The target was the sn-glycerol-3-phosphate import ATP-binding protein UgpC.

Target sequence: MACLKLQAVTKSYDGVTPVIKQIDLDVADGEFIVMVGPSGCGKSTLLRMVAGLERTTTGDIYIGDQRVTDLEPKDRGIAMVFQNYVLYPHMNVFDNMAYGLKIRGFGKEQIRQRVDEAARILELQPLLKRKPRELSGGQRQRVAMGRAIVREPAVFLFDEPLSNLDAKLRVQMRLELQQLHRRLKTTSLYVTHDQVEAMTLAQRVIVMNKGVAEQIGTPSEVYKRPASLFVASFIGSPAMNLLDGTVSPDGRTFILSDGLTLPLEIPQPQWGGRRLTLGIRPEHIQQTTSAQGVPMNLLTLELLGADNLAHGLWGGQSIIARLSHEEMPVAGSTLHLYLPPAALHFFDTDSGLRIEP

Starting minibinder sequence: MRRAITKKDFEKHLKLGAKEALKDVGDDPKKYKQYKEGKEAIEKIYKAYGNGKITKSEMYEQLKEVMKKSIQHYQLVKEIFLFLLF

Co-folded model of the target and the binder:
């Protein structure tokens, strides 16, 4: 059923300090999952454990119906894709794609069949005799993917494949990867530190932090209902505004740490007296002319072309609002902000976990 | 990576990578410099692995960084990386 399964997987290099605390994951056949998180979160270690480059401490890994936990990488049916689209410039497309099979001793007919099938999937059939310098950037990238596809893996593993590309090429490669996966539908685990890659490529995203999966969900779920303060600040650019406060005893008001207030649309008496962190994304804040709006002391206006970022303070706490490019308030002035109730997020300040009314 | 990477296998696949890298180098002294620097870096990494100073997993990560530096570095690492580890 699941093409890739991690069952209670842990990792410790010293037997005491966990790098992977416990991960359970079921990847459906043909699913494209992106694992994202900051440096040191465990995503690269987990990828290496799936690849067989790193031993698990406890738990098991399955690919298809086979337990692969103790198998060498070559026996797992995986293909690892690295951040390289560099081709052998003196080999044509066919030979670039065939090279790994040739030195593994595959027969001529097997190589031809695999390269022809990969070329069909990648729409490279008329280009097989061309050399890399005769190809567009997108075509060269597809040839690089062809080198992995010809191995006919059960699972693709992508190890930060776009991390050293310029911005234009990164966008182009993301599109090529999306189109490739739609055609090939091979189960894929993609590791990146870039949340934009996660939000644009993934069918499901795994947000990793400090050896745990903080949240697993669709890009939409992760963006709209972040499970924790960490996810809320990690997903989205700029990061979600997070404001410390306490709910009034009657549950009608959120009180900032410096005494300023925000009324709650629907009273939450079960939250009375509780310390919470209020979240709202910069892109969901609106400017208002009402004196009853949230007063932000504007410190700077960052002009970005398509929109502007207003950086300021609400009662001593930082707040950022995304404004249209035509909204150009003057630094030092007070902006009044409307925070739509439907756009508010609440987290328990101590645990960092999302709470729902 | 349970299996040790032997010196014989390392040298075999470094030689394969060197053959391809040198074809691309031709008479270009800048490319030859990149080739030499890459080869030296890779040999240093394997020596550290062989001496027990780094694990296979650490060697994988260091080789991954080496392959980013130039076409010559990539060509040298690729054969070692793909066929000894996978």
């Amino acid at each position: 059923m699941a093409c890739l399964k991690l069952q209670a997987v842990t990792k410790s290099y010293d037997g005491v300090t966990p790098v992977i605390k416990q991960i359970d994951l079921d990847v459906a056949d043909g699913e494209f999952i992106v694992m994202v998180g900051p440096s040191g979160c465990g995503k690269s270690t987990l990828l290496r454990m799936v690849a067989g480059l790193e031993r698990t401490t406890t738990g098991d890994i399955y690919i298809g119906d086979q337990r692969v936990t103790d198998l060498e990488p070559k026996d797992r049916g995986i293909a690892m894709v690295f951040q390289n689209y560099v081709l052998y410039p003196h080999m044509n497309v066919f030979d670039n794609m065939a090279y790994g099979l040739k030195i593994r001793g595959f027969g001529k007919e097997q190589i031809r069949q695999r390269v022809d099938e990969a070329a069909r999937i990648l729409e490279l059939q008329p280009l097989l005799k061309r050399k890399p310098r005769e190809l567009s950037g997108g075509q060269r990238q597809r040839v690089a993917m062809g080198r992995a596809i010809v191995r006919e893996p059960a699972v693709f593993l992508f190890d930060e494949p776009l991390s050293n590309l310029d911005a234009k090429l990164r966008v182009q490669m993301r599109l090529e990867l999306q189109q490739l996966h739609r055609r090939l539908k091979t189960t894929s685990l993609y590791v990146t530190h870039d949340q934009v890659e996660a939000m644009t490529l993934a069918q499901r995203v795994i947000v990793m932090n400090k050896g745990v999966a903080e949240q697993i969900g669709t890009p939409s779920e992760v963006y709209k209902r972040p499970a924790s303060l960490f996810v809320a600040s990690f997903i989205g650019s700029p990061a979600m505004n997070l404001l410390d406060g306490t709910v009034s005893p009657d549950g009608r008001t959120f009180i900032l740490s410096d005494g300023l207030t925000l009324p709650l649309e629907i009273p939450q008496p079960q939250w009375g007296g509780r310390r919470l962190t209020l979240g709202i994304r910069p892109e969901h804040i609106q400017q208002t002319t009402s004196a009853q709006g949230v007063p932000m002391n504007l410190l700077t206006l960052e002009l970005l072309g398509a929109d502007n970022l207003a950086h300021g303070l609400w009662g001593g706490q930082s707040i950022i609002a995304r404004l249209s490019h035509e909204e150009m308030p003057v630094a030092g002035s007070t902006l009044h902000l409307y925070l739509p109730p439907a756009a508010l997020h609440f987290f328990d300040t101590d645990s960092g976990l999302r709470i729902e009314p | 990576m349970r299996r040790a990477i032997t010196k014989k296998d390392f040298e075999k696949h470094l030689k394969l990578g060197a053959k391809e890298a040198l074809k691309d180098v031709g008479d270009d002294p800048k490319k030859y410099k990149q080739y030499k620097e890459g080869k030296e870096a890779i040999e240093k990494i394997y020596k550290a692995y062989g001496n027990g100073k780094i694990t296979k997993s650490e060697m994988y990560e260091q080789l991954k960084e080496v392959m980013k530096k130039s076409i010559q570095h990539y060509q040298l690492v690729k054969e070692i990386f793909l066929f000894l580890l996978f």

All structures and mutation effects described here were computed, and none was measured in the laboratory.

The first mutant, Tyr60Phe in helix 3 of the binder, ranked worse than the starting design, which served as the reference. Tyr60 had rested against target Arg48, Leu53 and Phe82 and formed a hydrogen bond with target Asp159. Phenylalanine retains the ring but lacks the hydroxyl, which suggested that this bond helped to anchor the helix. The mutant could not be placed reliably on the target, so its own contacts were unknown.

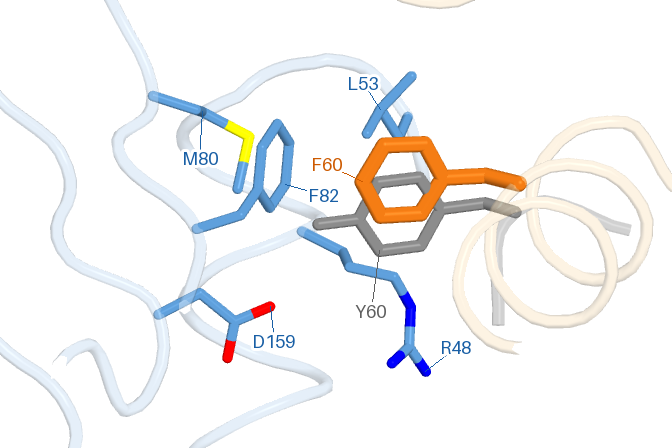
Binder mutation Tyr60Phe, with the old side chain in gray, the new one in orange and target Arg48, Leu53, Met80, Phe82 and Asp159 in blue. Each close-up shows one of several predicted models, with close polar atoms joined by dashes; only those that persist from model to model count as bonds in the text.

Met1Lys combined with Tyr60Gln scored below the reference. Met1, in the binder's N-terminal loop, had only grazed target Gly52, Glu54 and Glu72. Glutamine at position 60 can form hydrogen bonds, but it is shorter than tyrosine and has no ring to lay against target Leu53 and Phe82. The site may therefore need both ring and hydroxyl, although the mutant's binding mode was uncertain and an effect of Met1Lys could not be excluded.

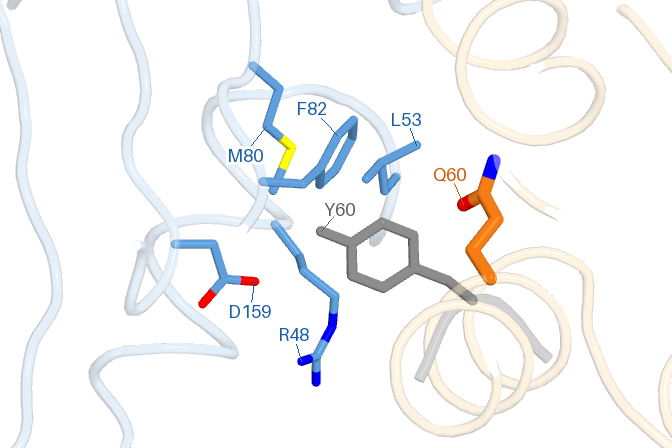
Tyr60Gln beside target Arg48, Leu53, Met80, Phe82 and Asp159.

The pair Met1Phe and Phe81Tyr was predicted to be harmful. Phe81, in binder helix 4, had lain against target Phe82, a nonpolar contact where an added hydroxyl could be costly to bury. A rigid ring at the lightly engaged N-terminus might also have fitted poorly. No dependable arrangement of the complex emerged, and the loss could not be assigned to either mutation.

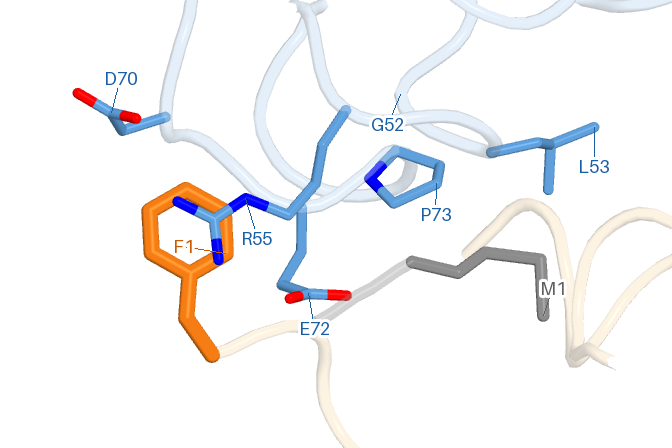
Met1Phe, with the mutant overlaid on the reference pose, near target Gly52, Leu53, Arg55, Asp70, Glu72 and Pro73.

With Ser57Arg in helix 3, the design was expected to be a weaker binder. The small serine had been hydrogen-bonded to target Arg48 and Glu54. Arginine would bring a long, positively charged side chain next to target Arg48, so crowding and repulsion were plausible causes, but the mutant's position was too uncertain to confirm either. The starting design remained the reference.

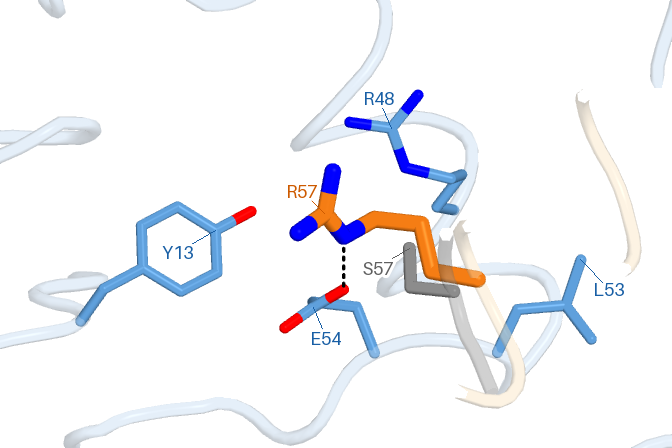
Ser57Arg among target Tyr13, Arg48, Leu53 and Glu54.

When Glu79Pro was introduced into helix 4, the modelled interface improved greatly. Glu79 had formed a hydrogen bond with target Tyr88 and leaned on target Tyr99; proline gave up the bond and kept the packing. Elsewhere, binder Glu20 reached target Met91, binder Leu82 met target Tyr99, and binder Met67 gained a backbone hydrogen bond to target Gln83. Proline usually disrupts helices, but here a compact, uncharged ring may have suited the aromatic surroundings, or a local change in helix shape may have seated other residues better. This mutant became the reference.

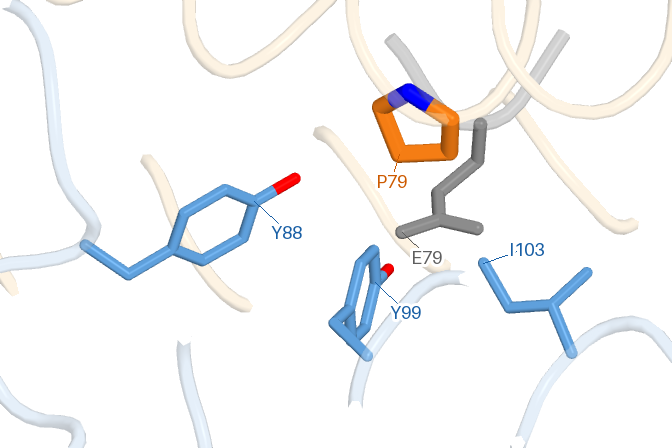
Glu79Pro with target Tyr88, Tyr99 and Ile103.

The double mutant Lys78Leu and Phe86Gln ranked better than that reference. Lys78, in helix 4, had touched target Tyr88 while holding its positive charge near target Arg147. Leucine removed that repulsion and packed against target Phe82, Tyr88 and Arg147. At the binder's C-terminus, Phe86 had contacted target Gly100, Leu101, Arg104, Phe106 and Arg151, whereas glutamine retained only the packing against the arginines.

Binder Tyr74 also gained a hydrogen bond to the backbone of target Gln83, and binder Gln75 a backbone hydrogen bond to target Tyr88, while binder Met67 lost its bond to Gln83. Relief of the charge conflict was a reasonable explanation for the gain, but neither mutation was tested alone. Both were carried forward.

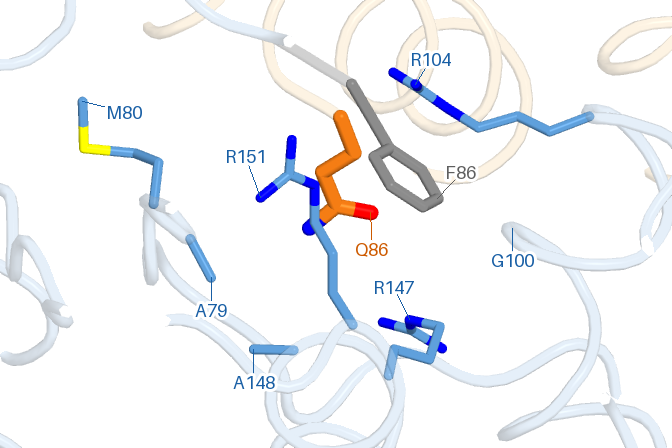
Phe86Gln with target Ala79, Met80, Gly100, Arg104, Arg147, Ala148 and Arg151.

Lys56Leu, in helix 3, was predicted to be helpful. The lysine had made only glancing contact with target Leu53 and Glu72, whereas leucine settled against Leu53. The same target residue gained a backbone-to-backbone hydrogen bond with binder Ser57 and packing from binder Leu84. A nonpolar neighbor probably allowed the binder to close more snugly around this hydrophobic side chain. The mutation joined the reference.

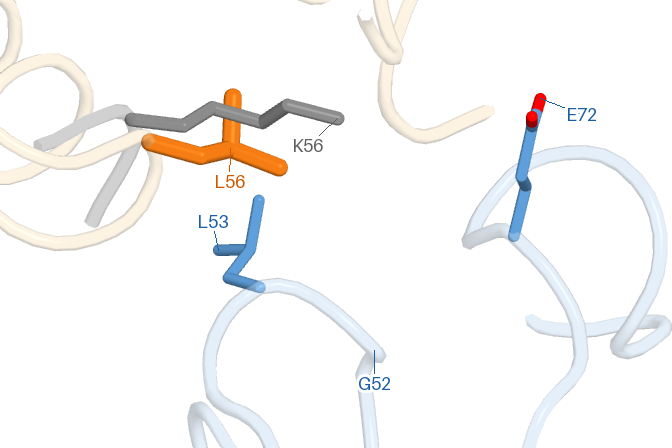
Lys56Leu next to target Gly52, Leu53 and Glu72.

The Tyr74Ala mutant, altered in helix 4, scored above the reference. Tyrosine had packed against target Gln83 and Val86, with hydrogen bonds to the Gln83 backbone and to target Arg147; alanine kept only the Val86 contact. Binder Arg2 gained packing and a salt bridge with target Glu72, and binder Met67 formed a backbone hydrogen bond to target Asn84, although binder Leu82 lost touch with target Ile103. The local contacts did not explain the improvement, but removing a bulky ring may have let the binder settle better overall. Tyr74Ala was retained in the reference.

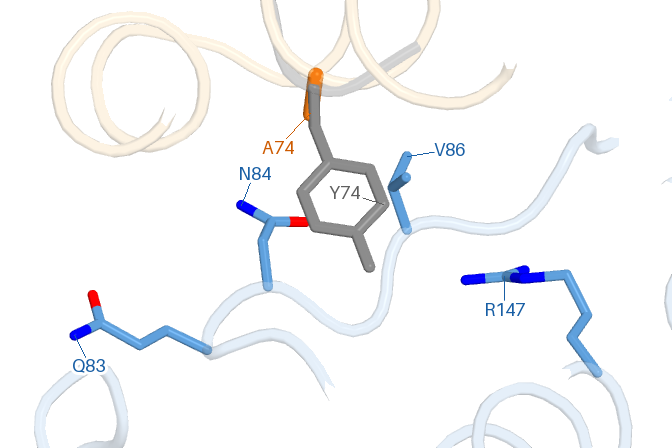
Tyr74Ala with target Gln83, Asn84, Val86 and Arg147.

With Glu20Pro in helix 1 and Glu61His in helix 3, the modelled interface deteriorated. Glu20 had lain against target Tyr88, Met91 and Tyr99 and hydrogen-bonded to target His90, and proline preserved only the Tyr88 contact. Glu61 had formed a salt bridge with target Arg48, despite lying near the like charge of target Asp159, whereas histidine found no lasting partner. New contacts from binder Leu16, Lys68 and Leu82 to target Tyr99, Asn164 and Ile103, respectively, did not compensate. Either set of losses, or strain from proline in helix 1, could have been responsible, and neither mutation was kept.

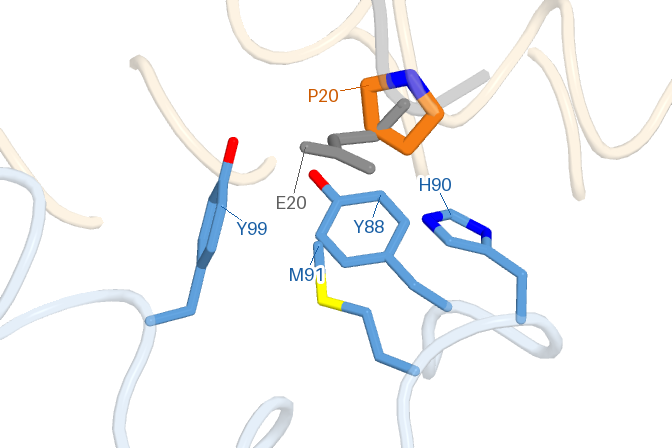
Glu20Pro with target Tyr88, His90, Met91 and Tyr99.

Gly17Leu, in helix 1, ranked far worse than the reference and was discarded. Glycine had lightly brushed target Tyr88 and Tyr99, and leucine made only marginal contact with Tyr88. So small a difference in contacts did not account for the size of the effect. Possibly the absence of a side chain let helix 1 fit closely against the target or the rest of the binder.

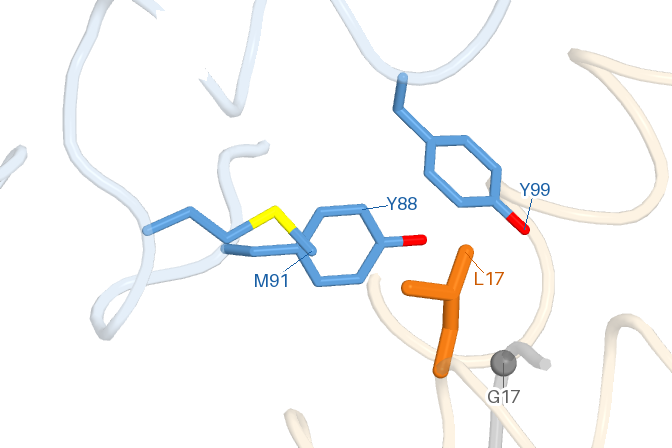
Gly17Leu near target Tyr88, Met91 and Tyr99.

Together, Lys12Asn and Lys64Ala were predicted to be harmless but brought no gain. Lys12, in helix 1, had scarcely reached target Ile103, while Lys64, in helix 3, had formed a salt bridge with target Asp159. Neither replacement engaged the target consistently. Binder Tyr60 and Leu78 picked up packing with target Met80 and Phe82, respectively, and binder Glu61 no longer lay close to Asp159. The salt bridge thus appeared dispensable, or its loss was offset by these adjustments. The reference was unchanged.

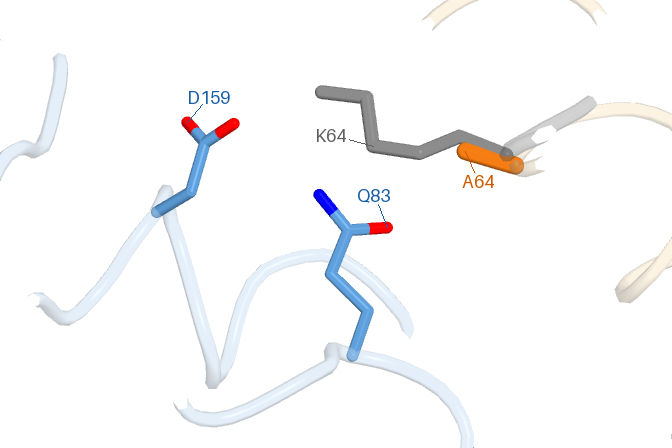
Lys64Ala with target Gln83 and Asp159.

A mutant carrying Gln75Leu and Leu78Lys, both in helix 4, was expected to be a much weaker binder. Leu75 packed against target Val86, Tyr88 and Pro89 but lacked the backbone hydrogen bond that Gln75 had made to Tyr88. Lys78 kept the leucine's contacts with target Val86 and Arg147 and added a hydrogen bond to target Asn84, but it lost Tyr88 and returned a positive charge to the vicinity of Arg147. Binder Glu20 also lost its contacts with target His90 and Tyr99, and binder Arg2 its packing with target Glu72.

The result agreed with the earlier inference that lysine suited position 78 poorly, although Gln75Leu may have contributed. Neither mutation was adopted.

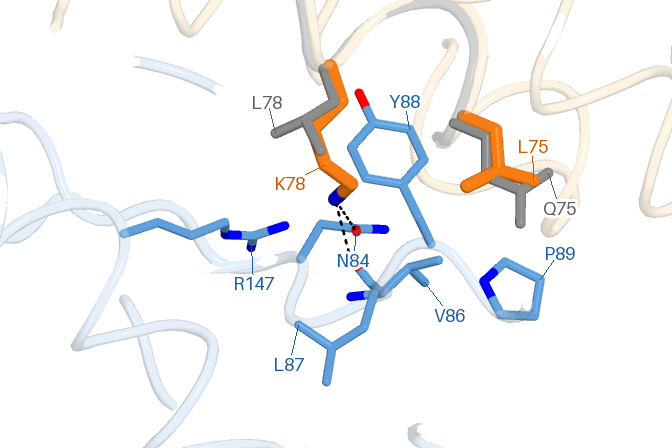
Leu78Lys and Gln75Leu with target Asn84, Val86, Leu87, Tyr88, Pro89 and Arg147.

Met67Arg, in helix 3, scored about level with the reference. Methionine had packed against target Asn84 and made a backbone hydrogen bond to it, whereas arginine only skimmed that residue. New packing of binder Lys68 against target Asn164 and of binder Gln75 against target Val86 may have balanced the loss. Met67 was kept.

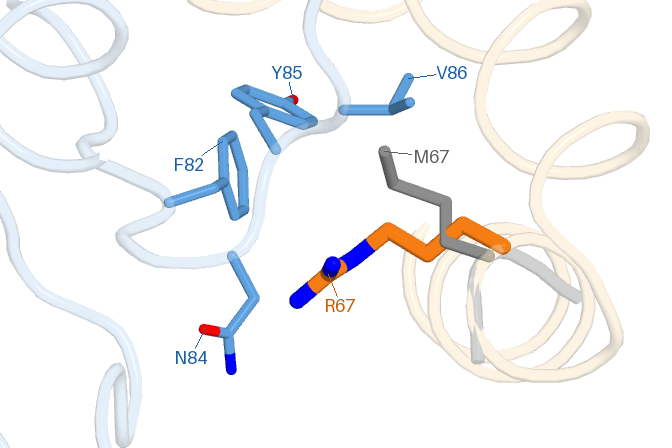
Met67Arg beside target Phe82, Asn84, Tyr85 and Val86.

Shortening the C-terminal side chain with Gln86Asn left the ranking essentially unchanged. In the current reference, Gln86 lay against target Ala79, Ala148 and Arg151, hydrogen-bonded to the backbone of target Met80, and made backbone hydrogen bonds to target Arg104 and Arg151. Asparagine preserved the interactions with Ala79, Met80 and Arg104 and exchanged the rest for packing against target Phe82. Either amide appeared adequate, and the reference kept glutamine.

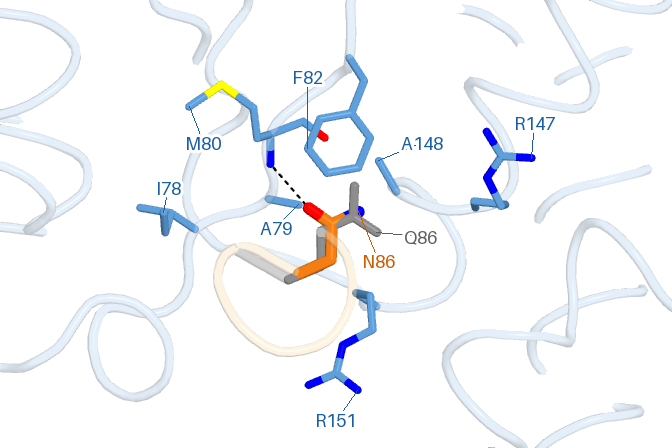
Gln86Asn among target Ile78, Ala79, Met80, Phe82, Arg147, Ala148 and Arg151.

Lys12Phe, in helix 1, was predicted to be neutral and was not carried forward. The lysine's faint contact with target Ile103 gave way to no persistent contact at all, suggesting that this position was too peripheral for an aromatic ring to add useful packing.

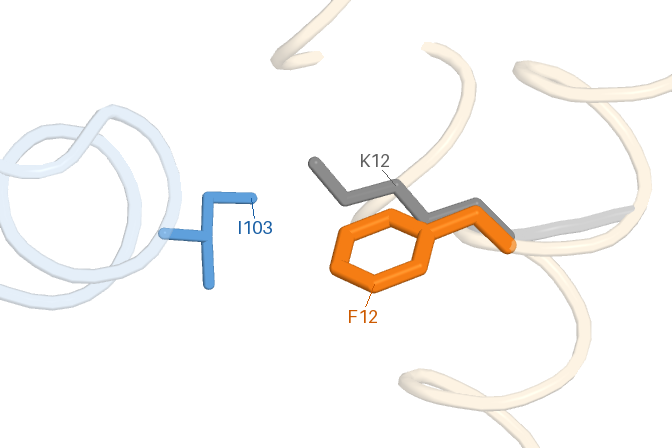
Lys12Phe and target Ile103.

The Lys12Ile mutant ranked about the same as the reference, which it did not replace. Like asparagine and phenylalanine, isoleucine found no stable partner on the target. Binder Arg2 lost its packing and salt bridge with target Glu72 at no evident cost, which suggested that this pairing contributed little.

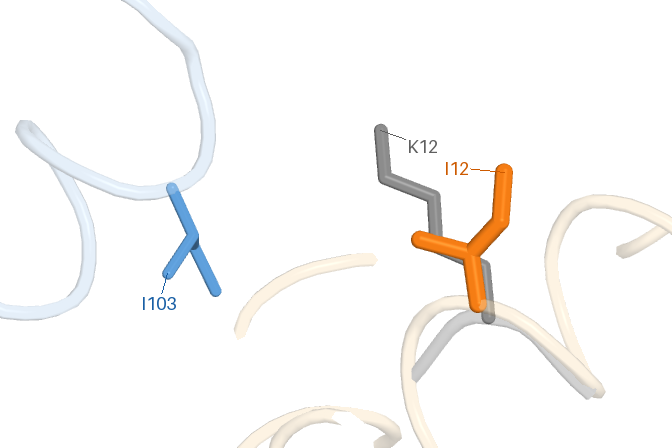
Lys12Ile and target Ile103.

The best design overall was the reference established with Tyr74Ala, which also carried Lys56Leu, Lys78Leu, Glu79Pro and Phe86Gln. It ranked far better than the starting design, and its interface was predicted with confidence.

Final sequence: MRRAITKKDFEKHLKLGAKEALKDVGDDPKKYKQYKEGKEAIEKIYKAYGNGKITLSEMYEQLKEVMKKSIQHAQLVLPIFLFLLQ

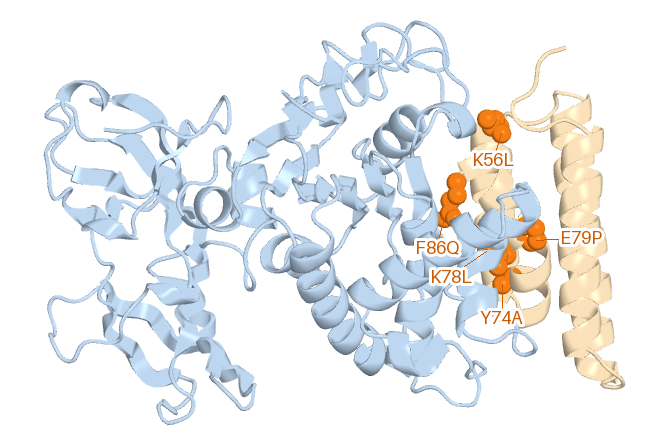
The whole final complex, with the target in pale blue, the binder in pale orange and the side chains that differ from the start as orange spheres.

Overall, the predictions favored a binder that engaged UgpC mainly through helices 3 and 4, with support from helix 1. Around target Arg48, Leu53, Glu54 and Asp159, helix 3 did best with nonpolar leucine at position 56, small, hydrogen-bonding serine at 57, and tyrosine at 60, supplying both a ring and a hydroxyl. Binder Glu61 paired with target Arg48 and binder Glu20 with target His90, although their value was tested only jointly.

Along the target surface formed by Phe82, Val86, Tyr88, Tyr99 and Arg147, the predictions favored uncharged side chains on helix 4. Alanine at 74 and proline at 79 were supported individually, while the evidence for Gln75, Leu78 and Phe81 came from double mutants. Binder residues 82 to 85, which were never varied, added packing and backbone hydrogen bonds, and either glutamine or asparagine served at 86. Positions 12, 64 and 67 tolerated the replacements tried. The predictions argued against bulky side chains at binder positions 17 and 57, against removing the hydroxyl at 60 and, less directly, against a positive charge at 78 beside target Arg147.